# Fitting a minibinder to a death-on-curing family toxin

How does a small protein cover a surface where greasy side chains sit beside carboxylates? It has to shield the hydrophobic patches from water while leaving each polar group either solvated or paired. That is the problem posed by our target, a death-on-curing family toxin from a type II toxin-antitoxin system of Pseudomonadota.

Here is the target: MNYLSLDELIDLHHAIISVSGGLAGVRDIGVLESILIHIQNEDYYPDLVAKLSHLMYAINKSHAFNDGNKRTSIMAGVYFLLKNGWEEDLVEAFAESMENVAVDIAANTISKETLEILIMFALSKT

And here is our starting binder: VLVSERTIRGWAEFFGLEAEEFRRRLERAAGNPELAREEGARLWREMAERKRRRAERWGGLSREEFRELFRYLRERA

Co-folded model of the target and the binder:
Amino acid sequence: MNYLSLDELIDLHHAIISVSGGLAGVRDIGVLESILIHIQNEDYYPDLVAKLSHLMYAINKSHAFNDGNKRTSIMAGVYFLLKNGWEEDLVEAFAESMENVAVDIAANTISKETLEILIMFALSKT
Amino acid sequence: VLVSERTIRGWAEFFGLEAEEFRRRLERAAGNPELAREEGARLWREMAERKRRRAERWGGLSREEFRELFRYLRERA
């Protein structure tokens, strides 16, 4: 499994802000590093869906960036899928499907259990 | 199953279903998580037999912004 590095995540956030606007900067780099290390633990996150779910949930919830936490949560998930060889059309559809989900995460109107099921649905194209 | 109605409607539209039908499938998967992959695969097969969806929203990004960032990531993945 190919994981995002801290530098890759920070660079992604910088690109998102540069392209689409908002306040730049990282509020809490230690939280970002912790998220990226945590998802590598196979006991807590045994498969892609568990890892991807936590990555996107935690980036959104942590407020580790000054701005763009929802956008970065989705695009970090996209990047993780691309690094692991997922088909590009599916990954684009995944990003589209996660629009309202990211809003729900930020608003506390989706459970992590439901998030995992929706991610499984999005990735189950055969 | 905790999820907003807006998310239910968006996913139902994505797969080409009625919102209540999508909610039922989601609730079934929540009650039997081991079946979630099978439920997801069924959703995709049924969508392929109907018609393609159209993308209008991209996580706070315009279509052009999303495509620029997607290209950026493709080059680095």

All the structures and changes in binding we discuss are computed, not measured.

The binder has four helices. Its opening loop lies along target T109 to S111, its second and third helices gather around target F121, and its fourth covers a patch that includes target V19 and V78. Each design makes several substitutions in the best binder so far, which we call the parent, and is compared with it.

## Design 1

We begin with L2→S + E39→G + A41→Y + A77→M, a large predicted loss. In the opening loop, serine keeps the backbone hydrogen bonds to target S111 and T114 but gives up leucine's packing. In the third helix, glycine lets go of target F121. Tyrosine reaches target T126 and methionine adds target Y79, apparently without making up the difference.

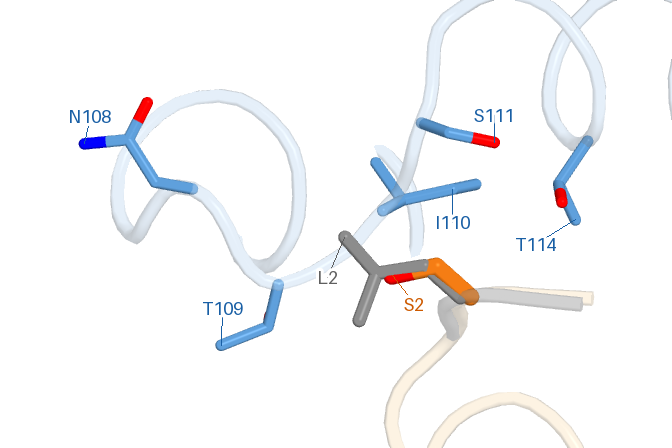
L2→S near target T109, I110 and S111, with the old side chain gray, the new one orange and target residues blue. Here and below, any dashes link polar atoms that lie close in one sampled model; the text counts only contacts that most of the models share.

## Design 2

L2→I + L61→F + L69→V scores far below the parent. Isoleucine stops packing against target T109. Phenylalanine, in the loop before the fourth helix, spreads onto target I16 and S20, while valine, within that helix, trades target A15 for M75. The fit may suffer, but these contacts do not explain so large a drop.

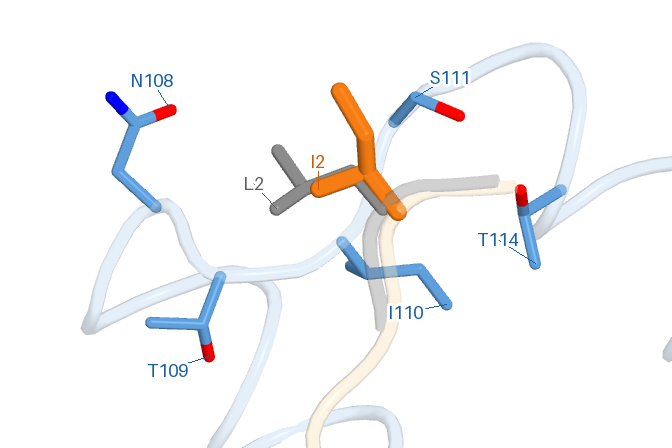
L2→I beside target T109, I110 and S111.

## Design 3

L2→A + R53→Q + R67→H is predicted to bind worse. Alanine, like serine, keeps only the backbone bonds at position 2. Histidine in the fourth helix gives up arginine's salt bridge to target E92, while binder position 53 stays on the fringe. Either the lost packing or the lost charge pair could be responsible.

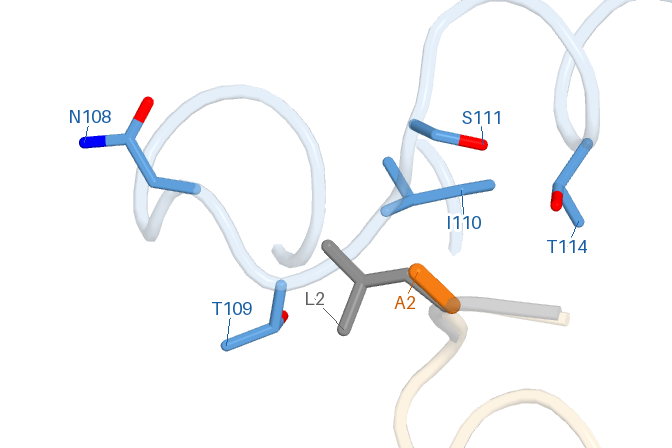
L2→A with target I110, S111 and T114.

## Design 4

For T7→R + W58→N + R67→K + Y72→K, the predicted effect is strongly negative. No reliable bound arrangement emerges, so we can reason only from the parent. There, binder T7 in the first helix hydrogen-bonds to target N100 and D104, and binder W58 rests against target E92 and E96. Arginine may be too long for threonine's place, though we cannot single it out.

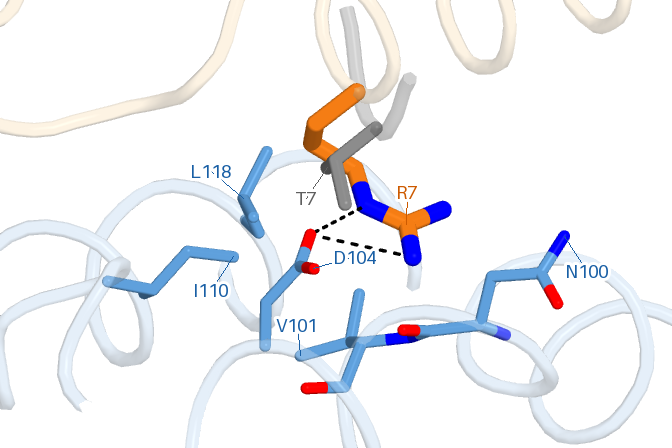
T7→R among target N100, V101 and D104.

## Design 5

L2→V + A30→K + A41→S + A55→Q scores about level with the parent, which we keep. Valine still packs against target I110 and S111, and serine adds a hydrogen bond to the backbone of target S124. Lysine remains peripheral, and glutamine meets target E96 as alanine did. Small gains may offset packing lost elsewhere.

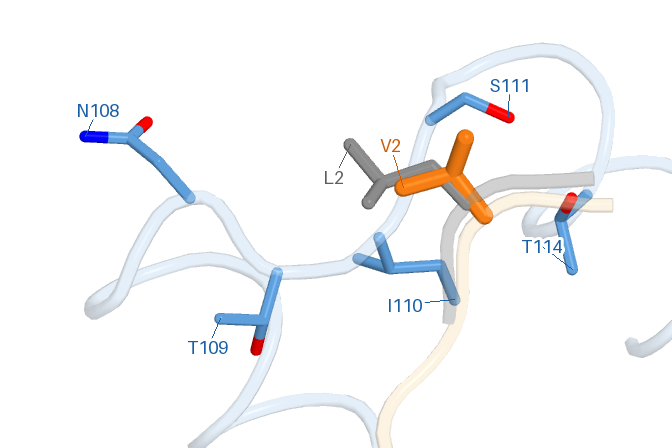
L2→V alongside target I110, S111 and T114.

## Design 6

A36→I + A41→R + A55→S + W58→I brings a predicted gain and becomes the parent. In the third helix, alanine 36 touched only target M120; isoleucine also reaches target I117 and F121, a sensible match for this hydrophobic patch. Arginine settles against target S124 and T126.

In the following loop, isoleucine 58 exchanges target E92 for A95, and binder positions 55 and 58 gain backbone hydrogen bonds to target E96 and E99, respectively. Binder R54 also pairs with target E92. Both regions may contribute.

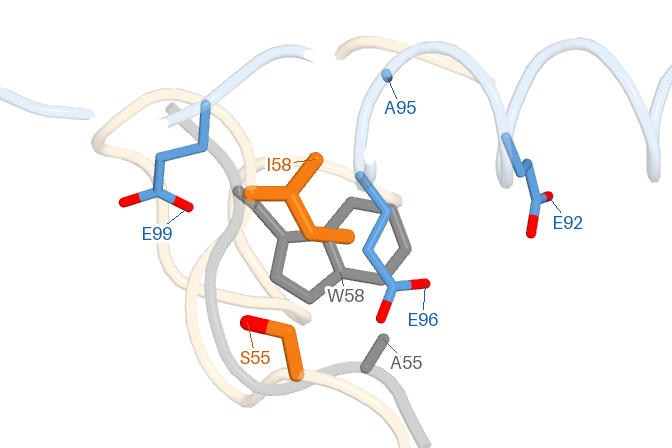
W58→I + A55→S near target E92, A95, E96 and E99.

## Design 7

L2→I + E39→D + L73→R is predicted to diminish binding. Position 2 shifts its packing along the same target loop, and the shorter aspartate only grazes target F121. In the fourth helix, arginine keeps target Y79 but loses leucine's contacts with target L12 and V78. A charged group probably suits those nonpolar neighbors poorly.

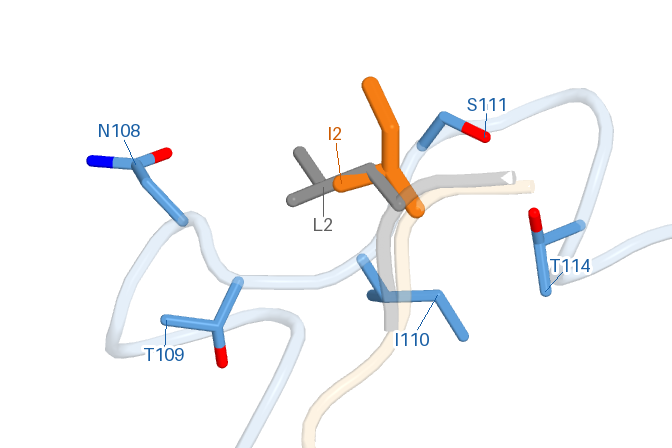
L2→I next to target T109, I110 and S111.

## Design 8

With L26→A + E39→K + L61→V + F70→Y we get a large predicted loss, and the complex is too uncertain to read. In the parent, binder L26 in the second helix covers target I117, L118 and F121, while binder F70 nestles against target V78, L82, E88 and V91. Shrinking the former could leave a gap, and adding a hydroxyl to the latter could bury an unpaired polar group.

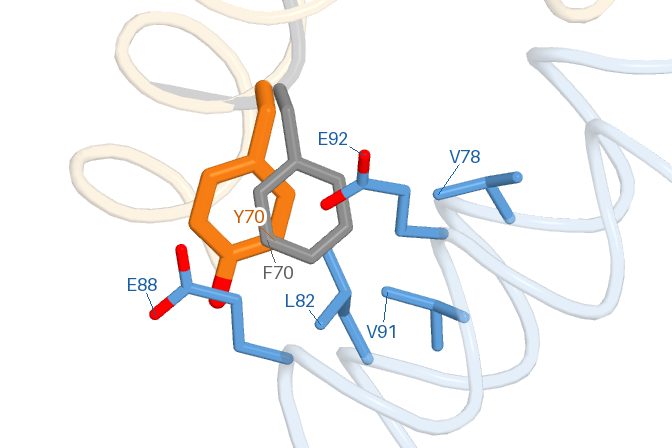
F70→Y among target V78, L82, E88 and V91.

## Design 9

S4→H + T7→N + E65→Y is predicted to bind much worse. Serine and threonine both hydrogen-bond to target D104, and neither replacement does. Nearby, binder L2 loses its packing and its bond to target S111. Tyrosine keeps glutamate's contacts with target V19 and S20, so suspicion falls on the binder's N-terminal end, where small hydroxyl groups seem well matched to the carboxylate.

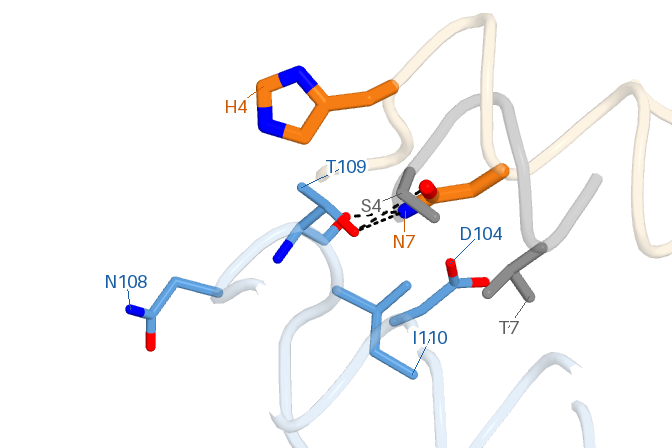
T7→N + S4→H near target D104 and T109, with the old binder laid onto the new pose.

## Design 10

T7→D + F14→L + L61→V + L73→V scores far below the parent. Aspartate puts a negative charge beside target D104, probably replacing a hydrogen bond with repulsion, and binder L2 again loses contacts. Leucine 14 leaves target A93 and E96 for S97. The valines also cover less: position 61 loses target M75, and position 73 loses target L12 and V78.

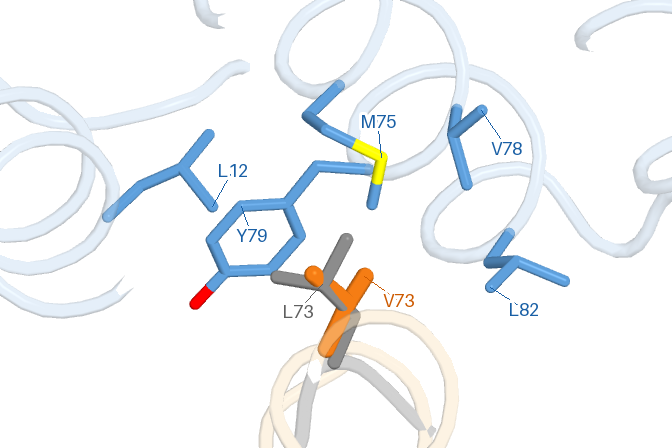
L73→V with target L12, V78 and Y79.

## Design 11

The predicted effect of V3→S + S4→F + F14→H is sharply negative. Serine abandons valine's packing against target I110 and T114. Phenylalanine picks up those contacts, but position 4 loses its hydrogen bonds to target D104 and T109. In the first helix, histidine merely brushes target E96. Added bulk appears to be a poor substitute for the loop's polar pairing.

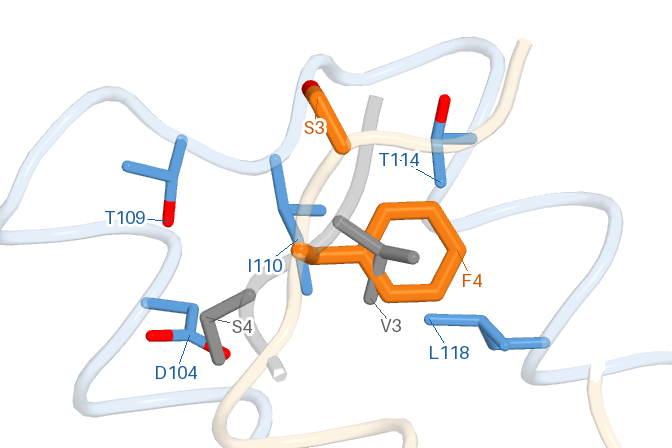
S4→F + V3→S beside target D104, T109, I110 and T114.

## Design 12

L2→F + L43→A + L61→M leaves predicted binding essentially unchanged, and the parent stays. Phenylalanine preserves the opening loop's packing and backbone bonds. Alanine, in the third helix, still touches target F121, and methionine keeps target R71 and M75 while adding S20. Each nonpolar replacement seems able to do its predecessor's job.

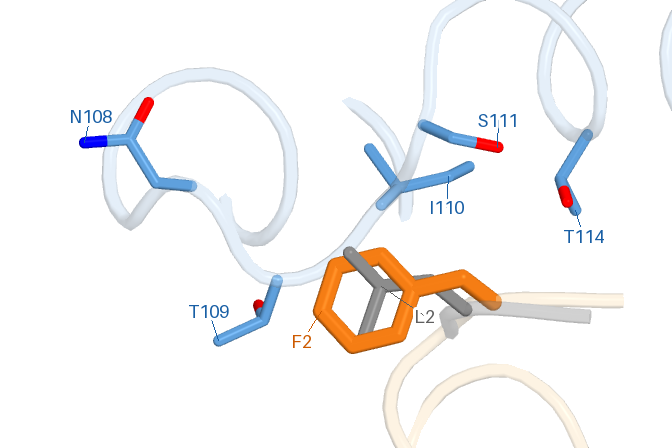
L2→F alongside target T109, I110 and S111.

## Design 13

W11→Q + R54→P + L69→I is predicted to boost binding, and we carry all three forward. In the first helix, glutamine retains tryptophan's hydrogen bond to the backbone of target S97 and its contact with target L118, but sheds the other packing. Binder F14 and F15 newly reach target S97 and F121, respectively, perhaps because the helix has room to settle.

Proline removes the loop's salt bridge to target E92. Isoleucine adds target M75 and, unlike the valine in design 2, keeps target A15. We cannot say which substitution earns the gain.

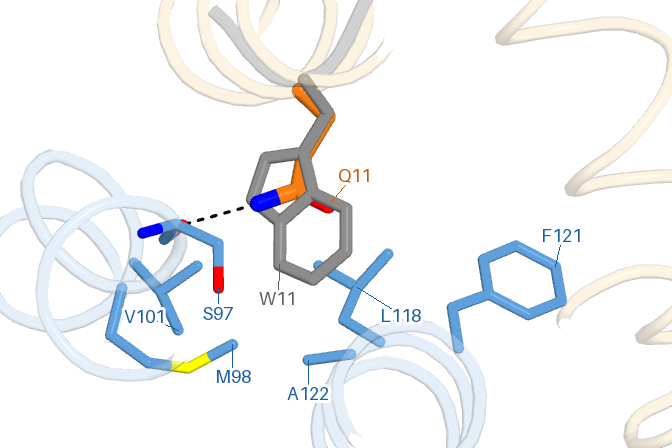
W11→Q among target S97, M98, V101 and L118.

## Design 14

R6→S + G10→Q + L26→F + G60→A gives no clear predicted gain or loss, so the parent stands. Serine swaps packing for a backbone hydrogen bond at target N100, and glutamine bonds to the backbone of target E96 and S97. Phenylalanine touches the same residues as leucine. Alanine adds packing, but binder positions 59 and 60 lose their backbone bonds to target E99, possibly cancelling any benefit.

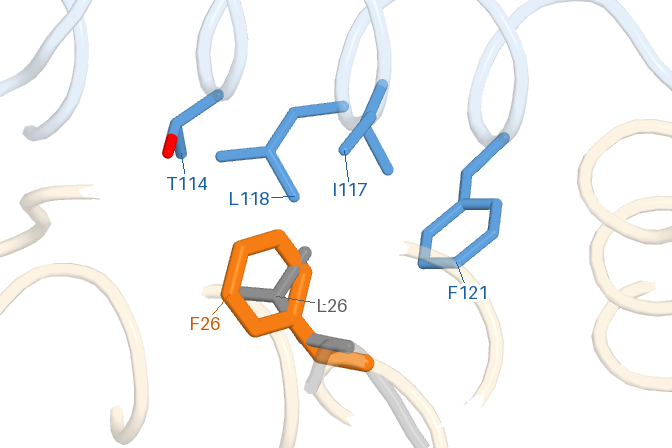
L26→F near target T114, I117, L118 and F121.

## Design 15

L2→R + F15→L + E39→L + I58→V produces a large predicted loss. Arginine finds the backbone of target N108 but gives up leucine's packing and the backbone pairing with target S111. Binder positions 15, 29 and 43 all lose target F121. Positions 39 and 58 keep their partners, making them less likely causes.

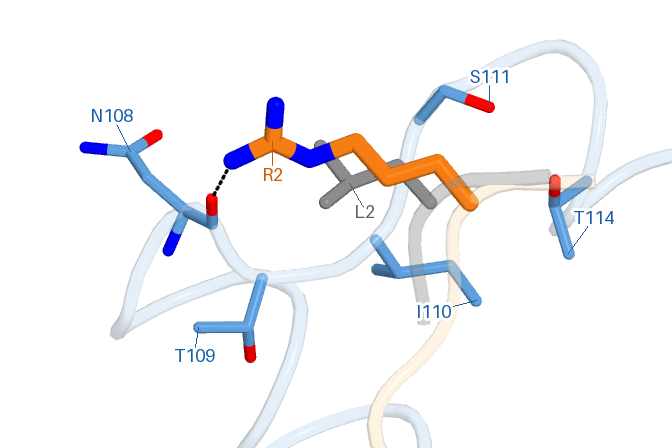
L2→R beside target N108, I110 and S111.

## Design 16

Q11→L + W44→F + E65→R scores below the parent. Leucine's side chain cannot hydrogen-bond to target S97. In the third helix, phenylalanine lacks tryptophan's ring NH and breadth, and loses the bonds to the backbone of target F121 and A122, along with packing against target L90 and S124. Arginine gains a bond to the backbone of target V19, apparently too little to compensate.

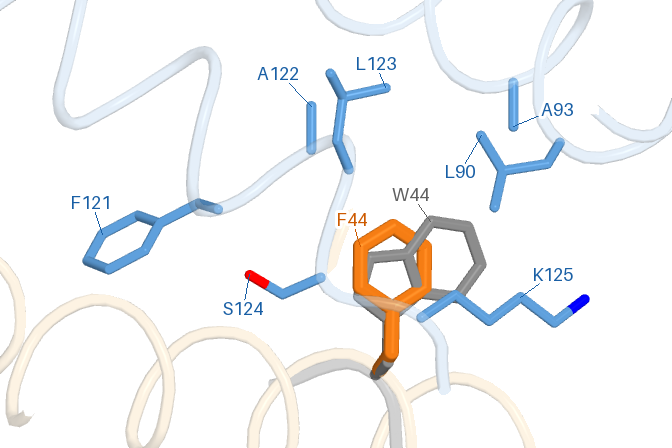
W44→F with target L90, F121, A122 and S124.

## What this target wants

The best binder is design 13, which carries W11→Q + A36→I + A41→R + R54→P + A55→S + W58→I + L69→I and is predicted to bind far better than the start.

Here is its sequence: VLVSERTIRGQAEFFGLEAEEFRRRLERAAGNPELIREEGRRLWREMAERKRRPSERIGGLSREEFREIFRYLRERA

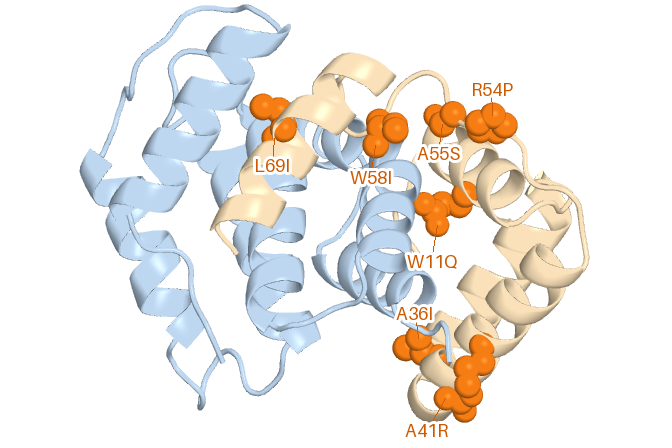
The whole final complex, with the target pale blue, the binder pale orange and side chains that differ from the start as orange spheres.

Because the substitutions come in groups, our lessons about single positions are inferences. At the binder's N-terminal end, the predictions favor nonpolar side chains large enough to pack at positions 2 and 3, intact backbone pairing with the target loop, and small hydroxyl groups at 4 and 7 facing target D104. They also favor side chains that both pack and donate a hydrogen bond to the target backbone, as binder Q11 and W44 do.

On the hydrophobic patches, the preference is for well-fitted nonpolar cover. Binder F15, F22, L26 and I36 cover the surface formed by target I117, L118 and F121, with binder F14 nearby against target A93. Binder L61, F66, I69, F70 and L73 cover the patch around target A15, M75 and V78.

The predictions argue against bulk at binder position 4, charge at 7 or 73, a tiny or polar residue at 2, and losing the donors at 11 and 44. Shortening to valine at 61, 69 or 73 appears only in designs predicted to bind worse. Extra packing looks most useful when it leaves the existing hydrogen bonds in place.